Target, a STAS domain-containing protein from an unclassified Prasinovirus (possibly one domain of it): MTPTQVGIKLNDTTSASELDSFFTQVWSQDKRVNIVLDATDCRRISLRRILSMKGVLDEHRHSSNKYIDHTVVLVNSRFARFILRAGLAIIKTERPVYISTPT

Starting antibody Fv: VH: QVQLQQPGADLVRPGVSVKLSCKASGYDFKFFSMNWVKQRPGQGLEWIGMISPLKGSTRLSQKFKDKATLTVDKSSSTAYMQLSSPTSEDSAVYYCARTNVYDNALAYWGQGTLVTVSA VL: DIVLTQSPASLTVSLGQRATISCRASKSVTNNLGTKLEWYQQKPGQPPKLLIYRGSTLESGIPARFSGSGSRTDFTLTINPVEADDVATYYCQQTYSDETTFGGGTKLEIK

Predicted starting complex, target first:
Amino acid sequence: MTPTQVGIKLNDTTSASELDSFFTQVWSQDKRVNIVLDATDCRRISLRRILSMKGVLDEHRHSSNKYIDHTVVLVNSRFARFILRAGLAIIKTERPVYISTPT
Amino acid sequence: QVQLQQPGADLVRPGVSVKLSCKASGYDFKFFSMNWVKQRPGQGLEWIGMISPLKGSTRLSQKFKDKATLTVDKSSSTAYMQLSSPTSEDSAVYYCARTNVYDNALAYWGQGTLVTVSA
Amino acid sequence: DIVLTQSPASLTVSLGQRATISCRASKSVTNNLGTKLEWYQQKPGQPPKLLIYRGSTLESGIPARFSGSGSRTDFTLTINPVEADDVATYYCQQTYSDETTFGGGTKLEIK
């Protein structure tokens, strides 16, 4: 069965605490999900910022493996895509993460 | 801009399977589920099911599990719905629709294909 | 399956007045992430048009005279003031369950 889609819009001020709250709420549905992270309004996507989220992602690894089918991160440039891929190579998520840009 | 293009009409003989198409543009096709919705003339909306193009995985309503088959061609960004063994009850407009980015609300719709199953 | 019951089946209002359309779900469609209830407008010969999602969030490009309210099982679409362009059939949809469903529709007419 195709999992349910759940998404959140991110901006340059989105904190690790906000991501933690979002993931906790998603797990409470007790359903497999496809996650969409809409980062198209983020102007300062940096490797440092991506790696600052590692702690939250580590805390959620068990639930991510249980509930996430895959994640799509929407970004607005190929440069943001490159930086995000570099960060994800270090974080090494439990489930597939895809990065989508405007055509 | 997100666009979903469907043929306007298809005339179908009873029992002869028909395959409806929905060509998507303006977004990364493989990452968003495509939904199909039936509407008989003068009647309400019925959700048929959806397909995730990334893996080709589907979810069908119980009413349509033996009637509809959903497929995609990622290389052409086209979704398909095949109706098996059509009867007069299958005469309807069939819409494709794509979800909102954040949830499963159907934000984008094709114009619909009128399927007429002739006697 | 979650059954959505819309009322009334049809509604006639005067221009400039308030129209209220109800949708009742057989099970709650609200959880910690919010309400999974949508409203659509459909004019003859056209596909449905998304008005409201997550129970009360206005879709981009939709006039502010449309609003959604309610939670769990009881939901309302309000059109205030009603304009001539609002003659249509309105549907609610739940996207809470794996098998999403639509309400039966409410026709809005103007006297």

The site ran from the target's N-terminal tail (Met1 to Pro3) along the strand from Thr4 to Lys9. It also took in a sheet surface bearing Val36, Asp38, Val72, Leu74, Tyr98 and Ser100, and a helix bearing Gln25, Val26 and Gln29. Antibody residues are marked HC (heavy chain) or LC (light chain), unmarked residues belong to the target, and numbering is sequential along each chain. All structures and effects on binding were computed, and none was measured. Each round was compared with the parent sequence, the best design up to that point.

Round 1 tested HC F31L+R59G+N100L. HC Phe31 in CDR-H1 lay against Val72, Tyr98 and Ser100, HC Arg59 in CDR-H2 hydrogen-bonded to the Thr2 backbone, and the backbone of HC Asn100 in CDR-H3 bonded to Gln5. The variant was predicted to bind far more weakly than the parent sequence. The leucines missed Ser100 but kept the Gln5 bond, while the glycine gave up the Thr2 bond. HC Ser57 also released Thr2, and HC Phe32 left Leu74. A looser hold on both tail and sheet probably contributed, though no single mutation could be blamed.

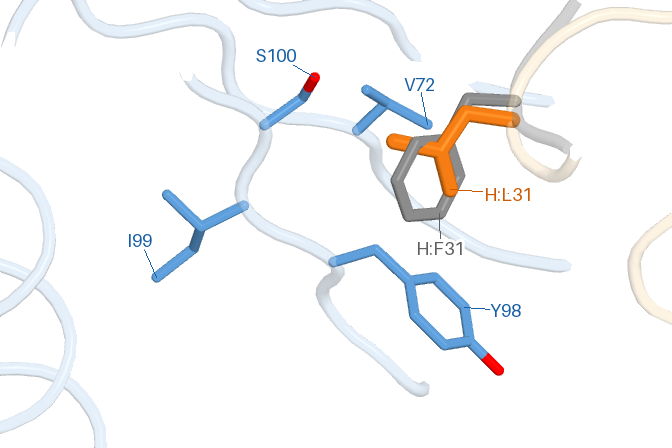
HC F31L beside Val72, Tyr98 and Ser100, with the old side chain in gray, the new one in orange and target residues in blue. The close-ups each come from a single predicted structure, whose polar contacts are dashed; only those that persist from model to model count as bonds in the text.

Round 2 tested LC D98Y in CDR-L3, where the aspartate only grazed Met1 and Lys31. Introducing it left predicted binding about the same, and it was not kept. The tyrosine rested against Met1, but this added contact with the end of the chain apparently counted for little.

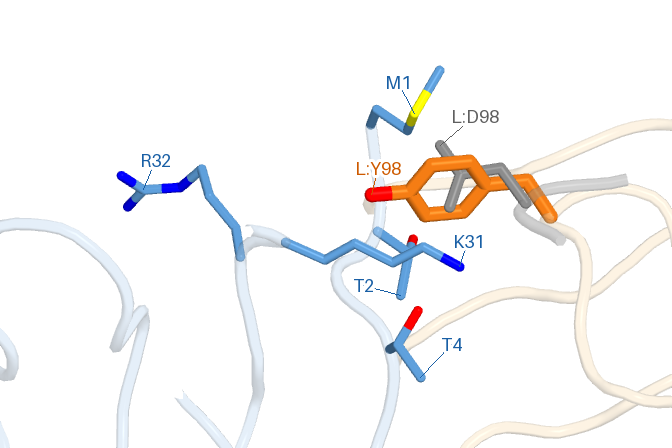
LC D98Y with Met1, Thr2 and Lys31.

In round 3, HC D28Y replaced a CDR-H1 aspartate that hydrogen-bonded to Ser100. With it installed, the Fv was predicted to be an inferior binder. The ring lay against Ser100 and Thr101 without a hydrogen bond, suggesting that bulk was a poor substitute for a carboxylate on this polar stretch.

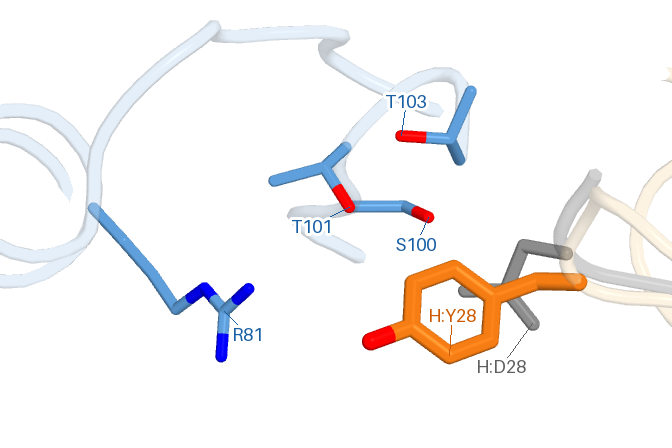
HC D28Y with Arg81, Ser100 and Thr101.

Round 4 combined HC Y102D+N104D with LC S97L. HC Tyr102 in CDR-H3 paired backbone to backbone with Gly7, covered Gly7 to Lys9 and Asp38, and hydrogen-bonded to Lys9 and Asp38. HC Asn104 skimmed Thr4 and Gln5, and LC Ser97 had no consistent partner. The variant showed greatly reduced binding in the model and could not be placed reliably on the target. Trading the ring for a negative charge near Asp38 was a plausible cause, although the mutations were not separated here.

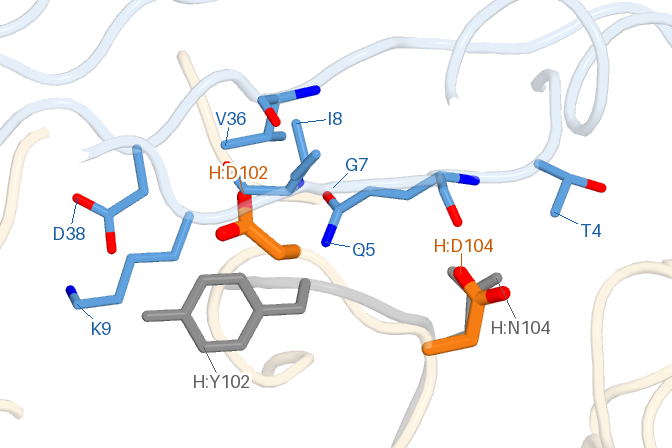
HC Y102D+N104D, with the variant laid onto the earlier design's pose, near Gln5, Gly7, Lys9 and Asp38.

Round 5 took HC N104D alone, at the CDR-H3 position that lightly touched Thr4 and Gln5. Predicted affinity increased, and the variant became the parent sequence. The contacts did not explain the gain, since the aspartate stayed just as peripheral and HC Tyr102 lost its bond to Lys9. The result did point to HC Y102D or LC S97L as the trouble in round 4.

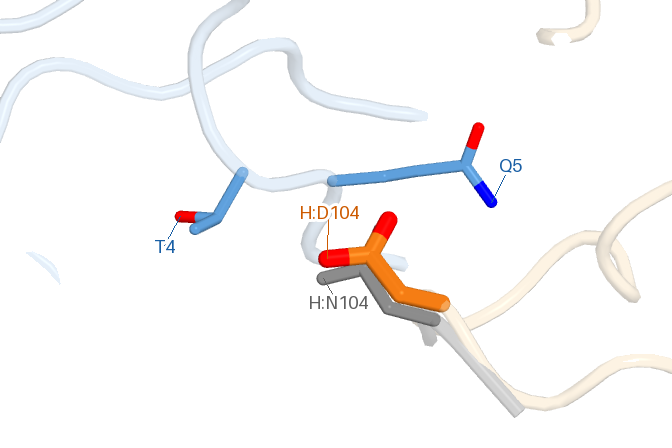
HC N104D with Thr4 and Gln5.

In round 6, HC L54S altered a CDR-H2 leucine that sat against His70 and Tyr98. The computed outcome for engagement of the target was a loss. The serine only brushed His70, presumably being too short and polar to cover the two rings.

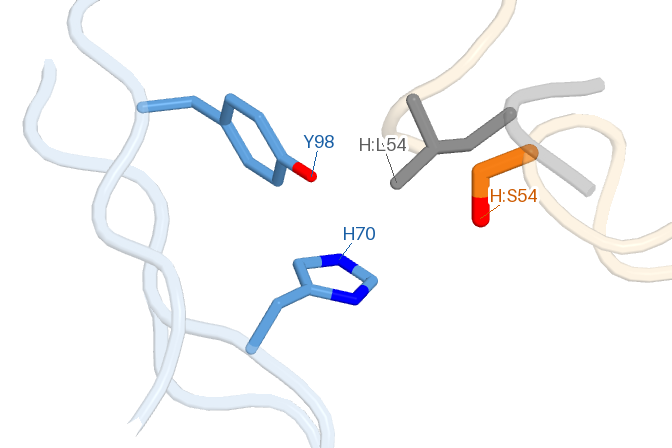
HC L54S with His70 and Tyr98.

Round 7 tested HC L54A+V101W. Besides the leucine on His70 and Tyr98, this changed a CDR-H3 valine that bonded to Gln5 through its backbone and nestled among Val36, Asp38 and Leu74. The variant was expected to bind far more weakly than the parent sequence, and no dependable binding mode emerged. Alanine probably uncovered the rings, and tryptophan may have been too large for the valine's space, but their shares were unresolved.

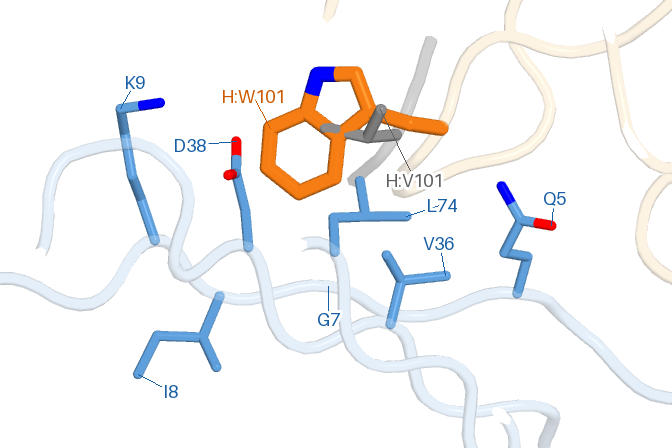
HC V101W with Gln5, Val36, Asp38 and Leu74.

Round 8 paired HC F31M with LC L33V. The phenylalanine covered Val72, Tyr98 and Ser100, while the CDR-L1 leucine reached Val6, Gln25, Val26 and Gln29. Introducing the pair lowered predicted binding. The methionine missed Ser100, as leucine had in round 1, and the shorter valine kept only the glutamines. Reduced nonpolar coverage at either position could have been responsible.

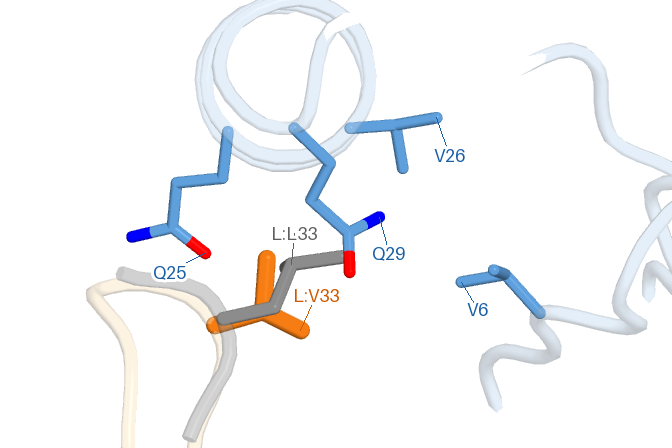
LC L33V with Val6, Gln25, Val26 and Gln29.

In round 9, LC N31H replaced a CDR-L1 asparagine hydrogen-bonded to Gln29. With the histidine installed, the Fv was modelled as an equivalent binder, and the parent sequence stood. The ring leaned on Gln29 instead of bonding to it, so that hydrogen bond appeared replaceable.

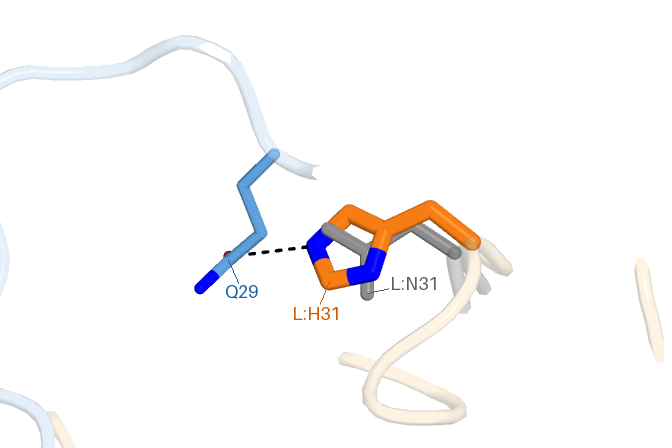
LC N31H with Gln29.

Round 10 returned to the leucine against His70 and Tyr98 with HC L54N. The variant showed reduced predicted binding. Asparagine, though close to leucine in size, made only glancing contact with either ring. Together with the serine result, this suggested that the position needed nonpolar character as well as reach.

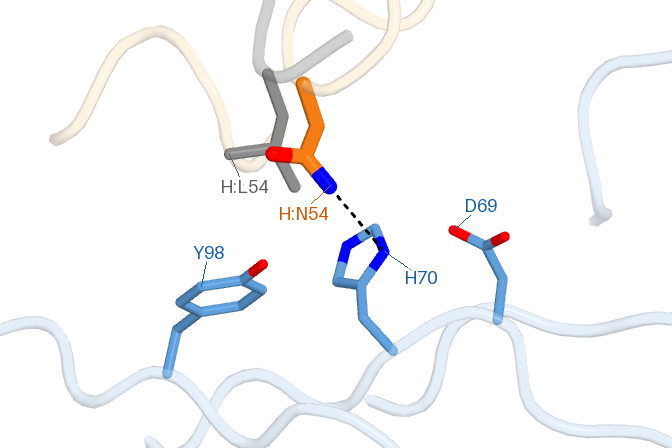
HC L54N with Asp69, His70 and Tyr98.

Round 11 combined HC D103S with LC D98Y. The backbone of HC Asp103 in CDR-H3 bonded to Gln5, and LC Asp98 by now lay against Met1. Computed affinity increased, and both mutations entered the parent sequence. The new residues kept those contacts, while HC Thr99 gained a hydrogen bond to Gln5, HC Asp104 gained one to its backbone, and HC Arg59 settled against Thr2. LC Tyr96 lost its backbone bond to Lys31. Removing one of two adjacent negative charges may have let CDR-H3 fit the strand more closely. However, the serine was not tested alone, and the tyrosine had been neutral only in an earlier background.

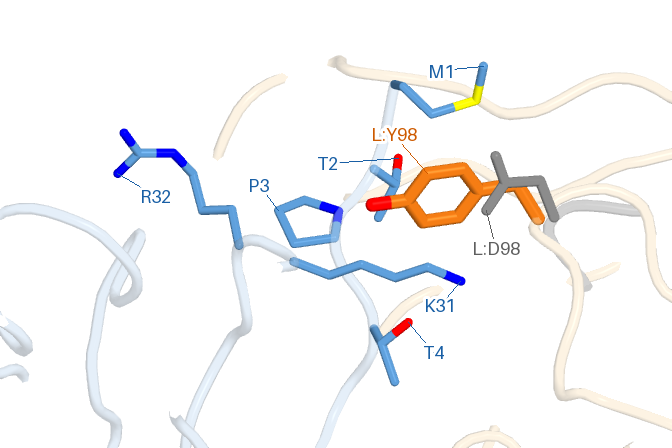
LC D98Y with Met1, Pro3 and Lys31.

In round 12, HC D28E lengthened the acidic side chain that bonded to Ser100. The predicted outcome for target engagement was essentially no change, and the mutation was not adopted. The glutamate lay along Ser100 and bonded to the Thr101 backbone. Unlike tyrosine, it preserved both the charge and a hydrogen bond, which may be why it was tolerated.

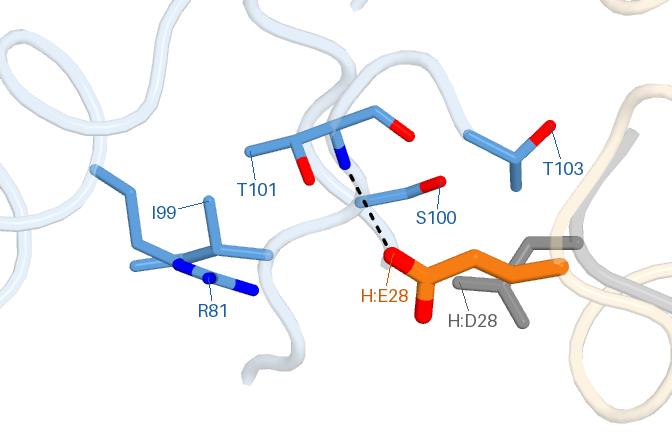
HC D28E with Arg81, Ser100 and Thr101.

Round 13 tested HC K55R+T58I+V101A. In CDR-H2, HC Lys55 formed a salt bridge with Asp69 and the HC Thr58 backbone bonded to Thr2, while HC Val101 bonded to Gln5 and touched Asp38 and Leu74. The variant was predicted to bind more weakly than the parent sequence. Arginine kept the salt bridge, but isoleucine and alanine lost their backbone bonds and made only faint contact. Bonds from the HC Ser57 backbone to Thr2 and from LC Arg54 to the Gly7 backbone also disappeared. The loss more likely arose at the tail or strand than at the salt bridge.

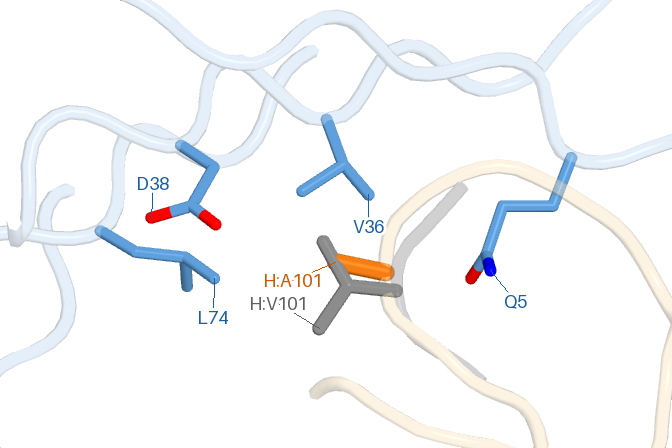
HC V101A with Gln5, Val36, Asp38 and Leu74.

Round 14 changed three consecutive CDR-H3 residues with HC V101L+Y102K+S103A. The valine and serine backbones bonded to Gln5, the valine touched Asp38 and Leu74, and the tyrosine lay along Gly7 to Lys9 and bonded to Gly7 and Asp38. Introducing the three sharply lowered predicted binding. The Fv took a different pose, with the leucine against Val6, Phe22 and Gln25, and backbone bonds from the loop to Ser28 and Gln29. Pairing with the strand thus seemed to depend on this loop's side chains, even though much of it ran through the backbone.

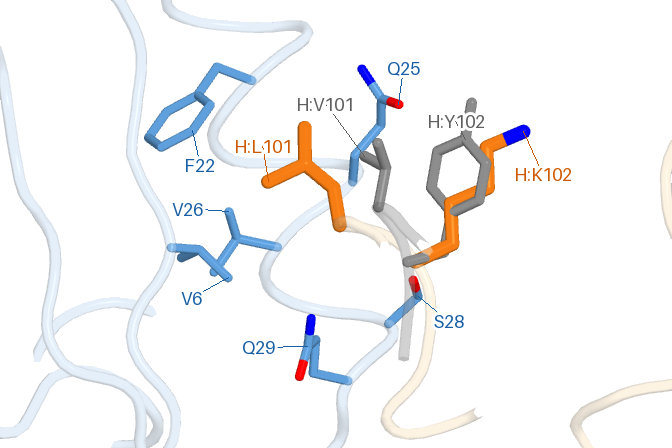
HC V101L+Y102K, with the old binder laid onto the new pose, near Val6, Phe22, Gln25, Ser28 and Gln29.

Round 15 tested HC D28E+S52L+K55S. The aspartate bonded to Ser100, the CDR-H2 serine grazed Thr2, and the lysine paired with Asp69. With these installed, the Fv was predicted to be a superior binder and became the parent sequence. The glutamate behaved as in round 12, the leucine and HC Ser57 both pressed against Thr2, and LC Tyr96 regained its bond to Lys31. The salt bridge was gone. Because HC D28E alone had been neutral, the gain probably involved the CDR-H2 mutations, perhaps through closer enclosure of Thr2.

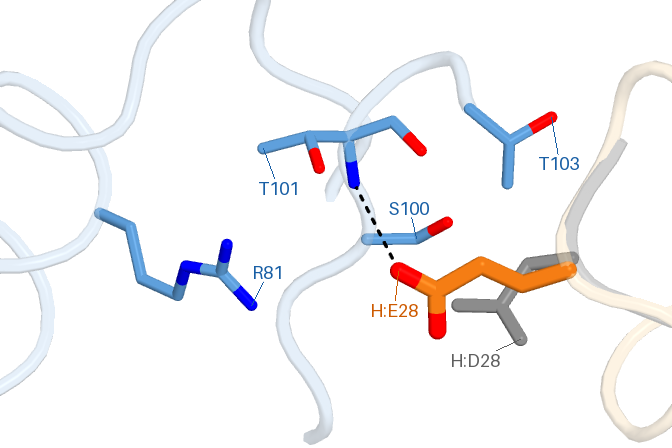
HC D28E with Ser100, Thr101 and Thr103.

Round 16 tested HC G26P+S57L. The CDR-H1 glycine lightly touched Thr103, while the CDR-H2 serine lay against Thr2 and bonded to it through both backbone and side chain. The variant showed greatly reduced computed binding. The proline stayed marginal, and the leucine made no lasting contact. Although LC Asn32 gained a bond to Ser28, HC Tyr27, HC Glu28 and HC Phe32 lost their holds on Thr103, Thr101 and Leu74, respectively. Loss of the serine hydroxyl and distortion of CDR-H1 by proline were both plausible causes.

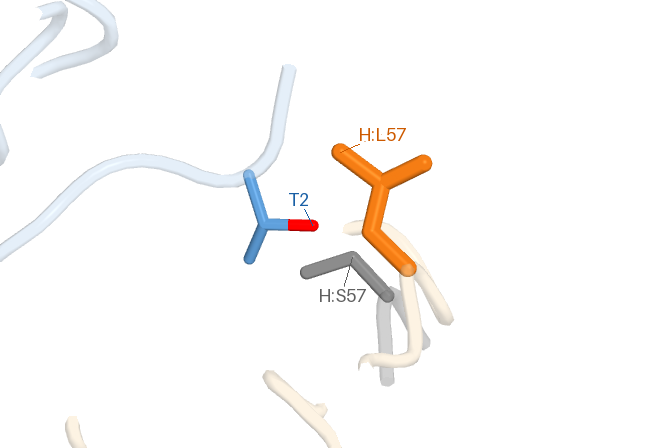
HC S57L with Thr2.

In round 17, HC S33V replaced a CDR-H1 serine at the fringe of Thr2. Predicted affinity decreased. The valine made no more contact than the serine, but its surroundings shifted. HC Leu52 moved from Thr2 to His70, HC Glu28 lost its Thr101 bond and HC Phe32 left Leu74, while HC Asp104 and LC Tyr98 gained contact with Thr4. The branched side chain may have crowded the neighboring loops.

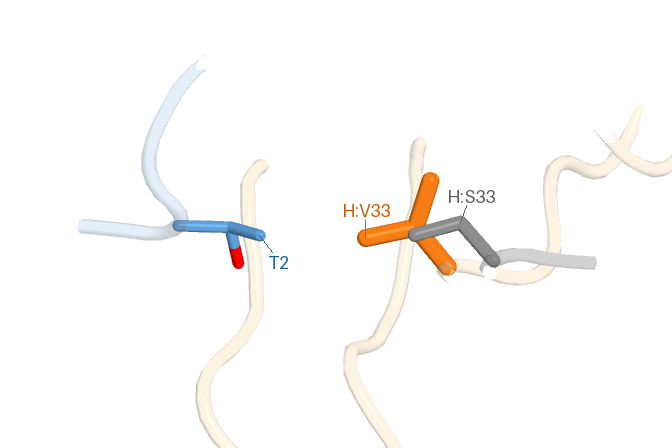
HC S33V with Thr2.

The best design overall came from round 15 and carried HC D28E+S52L+K55S+D103S+N104D and LC D98Y. It had a confidently modelled interface and was predicted to bind far better than the starting Fv.

Final sequence: VH: QVQLQQPGADLVRPGVSVKLSCKASGYEFKFFSMNWVKQRPGQGLEWIGMILPLSGSTRLSQKFKDKATLTVDKSSSTAYMQLSSPTSEDSAVYYCARTNVYSDALAYWGQGTLVTVSA VL: DIVLTQSPASLTVSLGQRATISCRASKSVTNNLGTKLEWYQQKPGQPPKLLIYRGSTLESGIPARFSGSGSRTDFTLTINPVEADDVATYYCQQTYSYETTFGGGTKLEIK

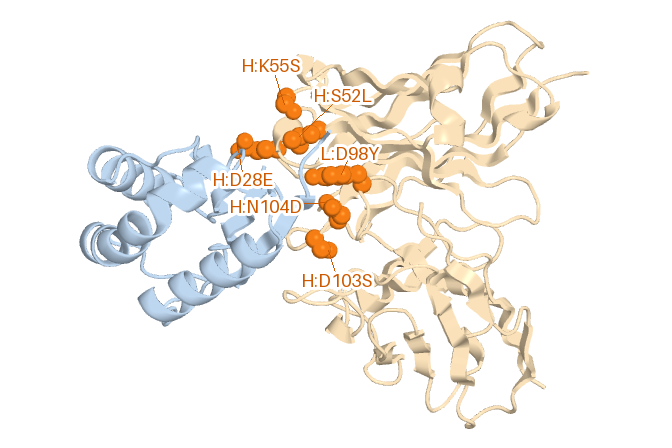
The whole final complex, with the target in pale blue, the binder in pale orange and side chains that differ from the start as orange spheres.

Overall, the predictions favored a CDR-H3 laid along the target's first strand, with HC residues 99 to 104 hydrogen-bonding to Gln5 and Gly7. Within it, they favored a compact valine at HC 101 against Leu74, tyrosine at HC 102 across Gly7 to Lys9 and Asp38, and serine followed by aspartate at HC 103 and 104. Around Thr2, the preferred design combined hydrogen bonds from HC Ser57, HC Thr58 and HC Arg59 with nonpolar contact from HC Leu52. Elsewhere it used phenylalanines at HC 31 and 32 on the sheet, leucine at HC 54 against His70 and Tyr98, leucine at LC 33 against the helix, and an acidic residue at HC 28 near Ser100 and Thr101. LC 31 and LC 98 tolerated substitution, and the Asp69 salt bridge appeared dispensable.

The predictions disfavored polar residues at HC 54, tyrosine at HC 28 and valine at HC 33. Variants that replaced HC Phe31, HC Val101, HC Tyr102, LC Leu33 or the residues hydrogen-bonded to Thr2 also fared worse, although that evidence came only from combined mutations.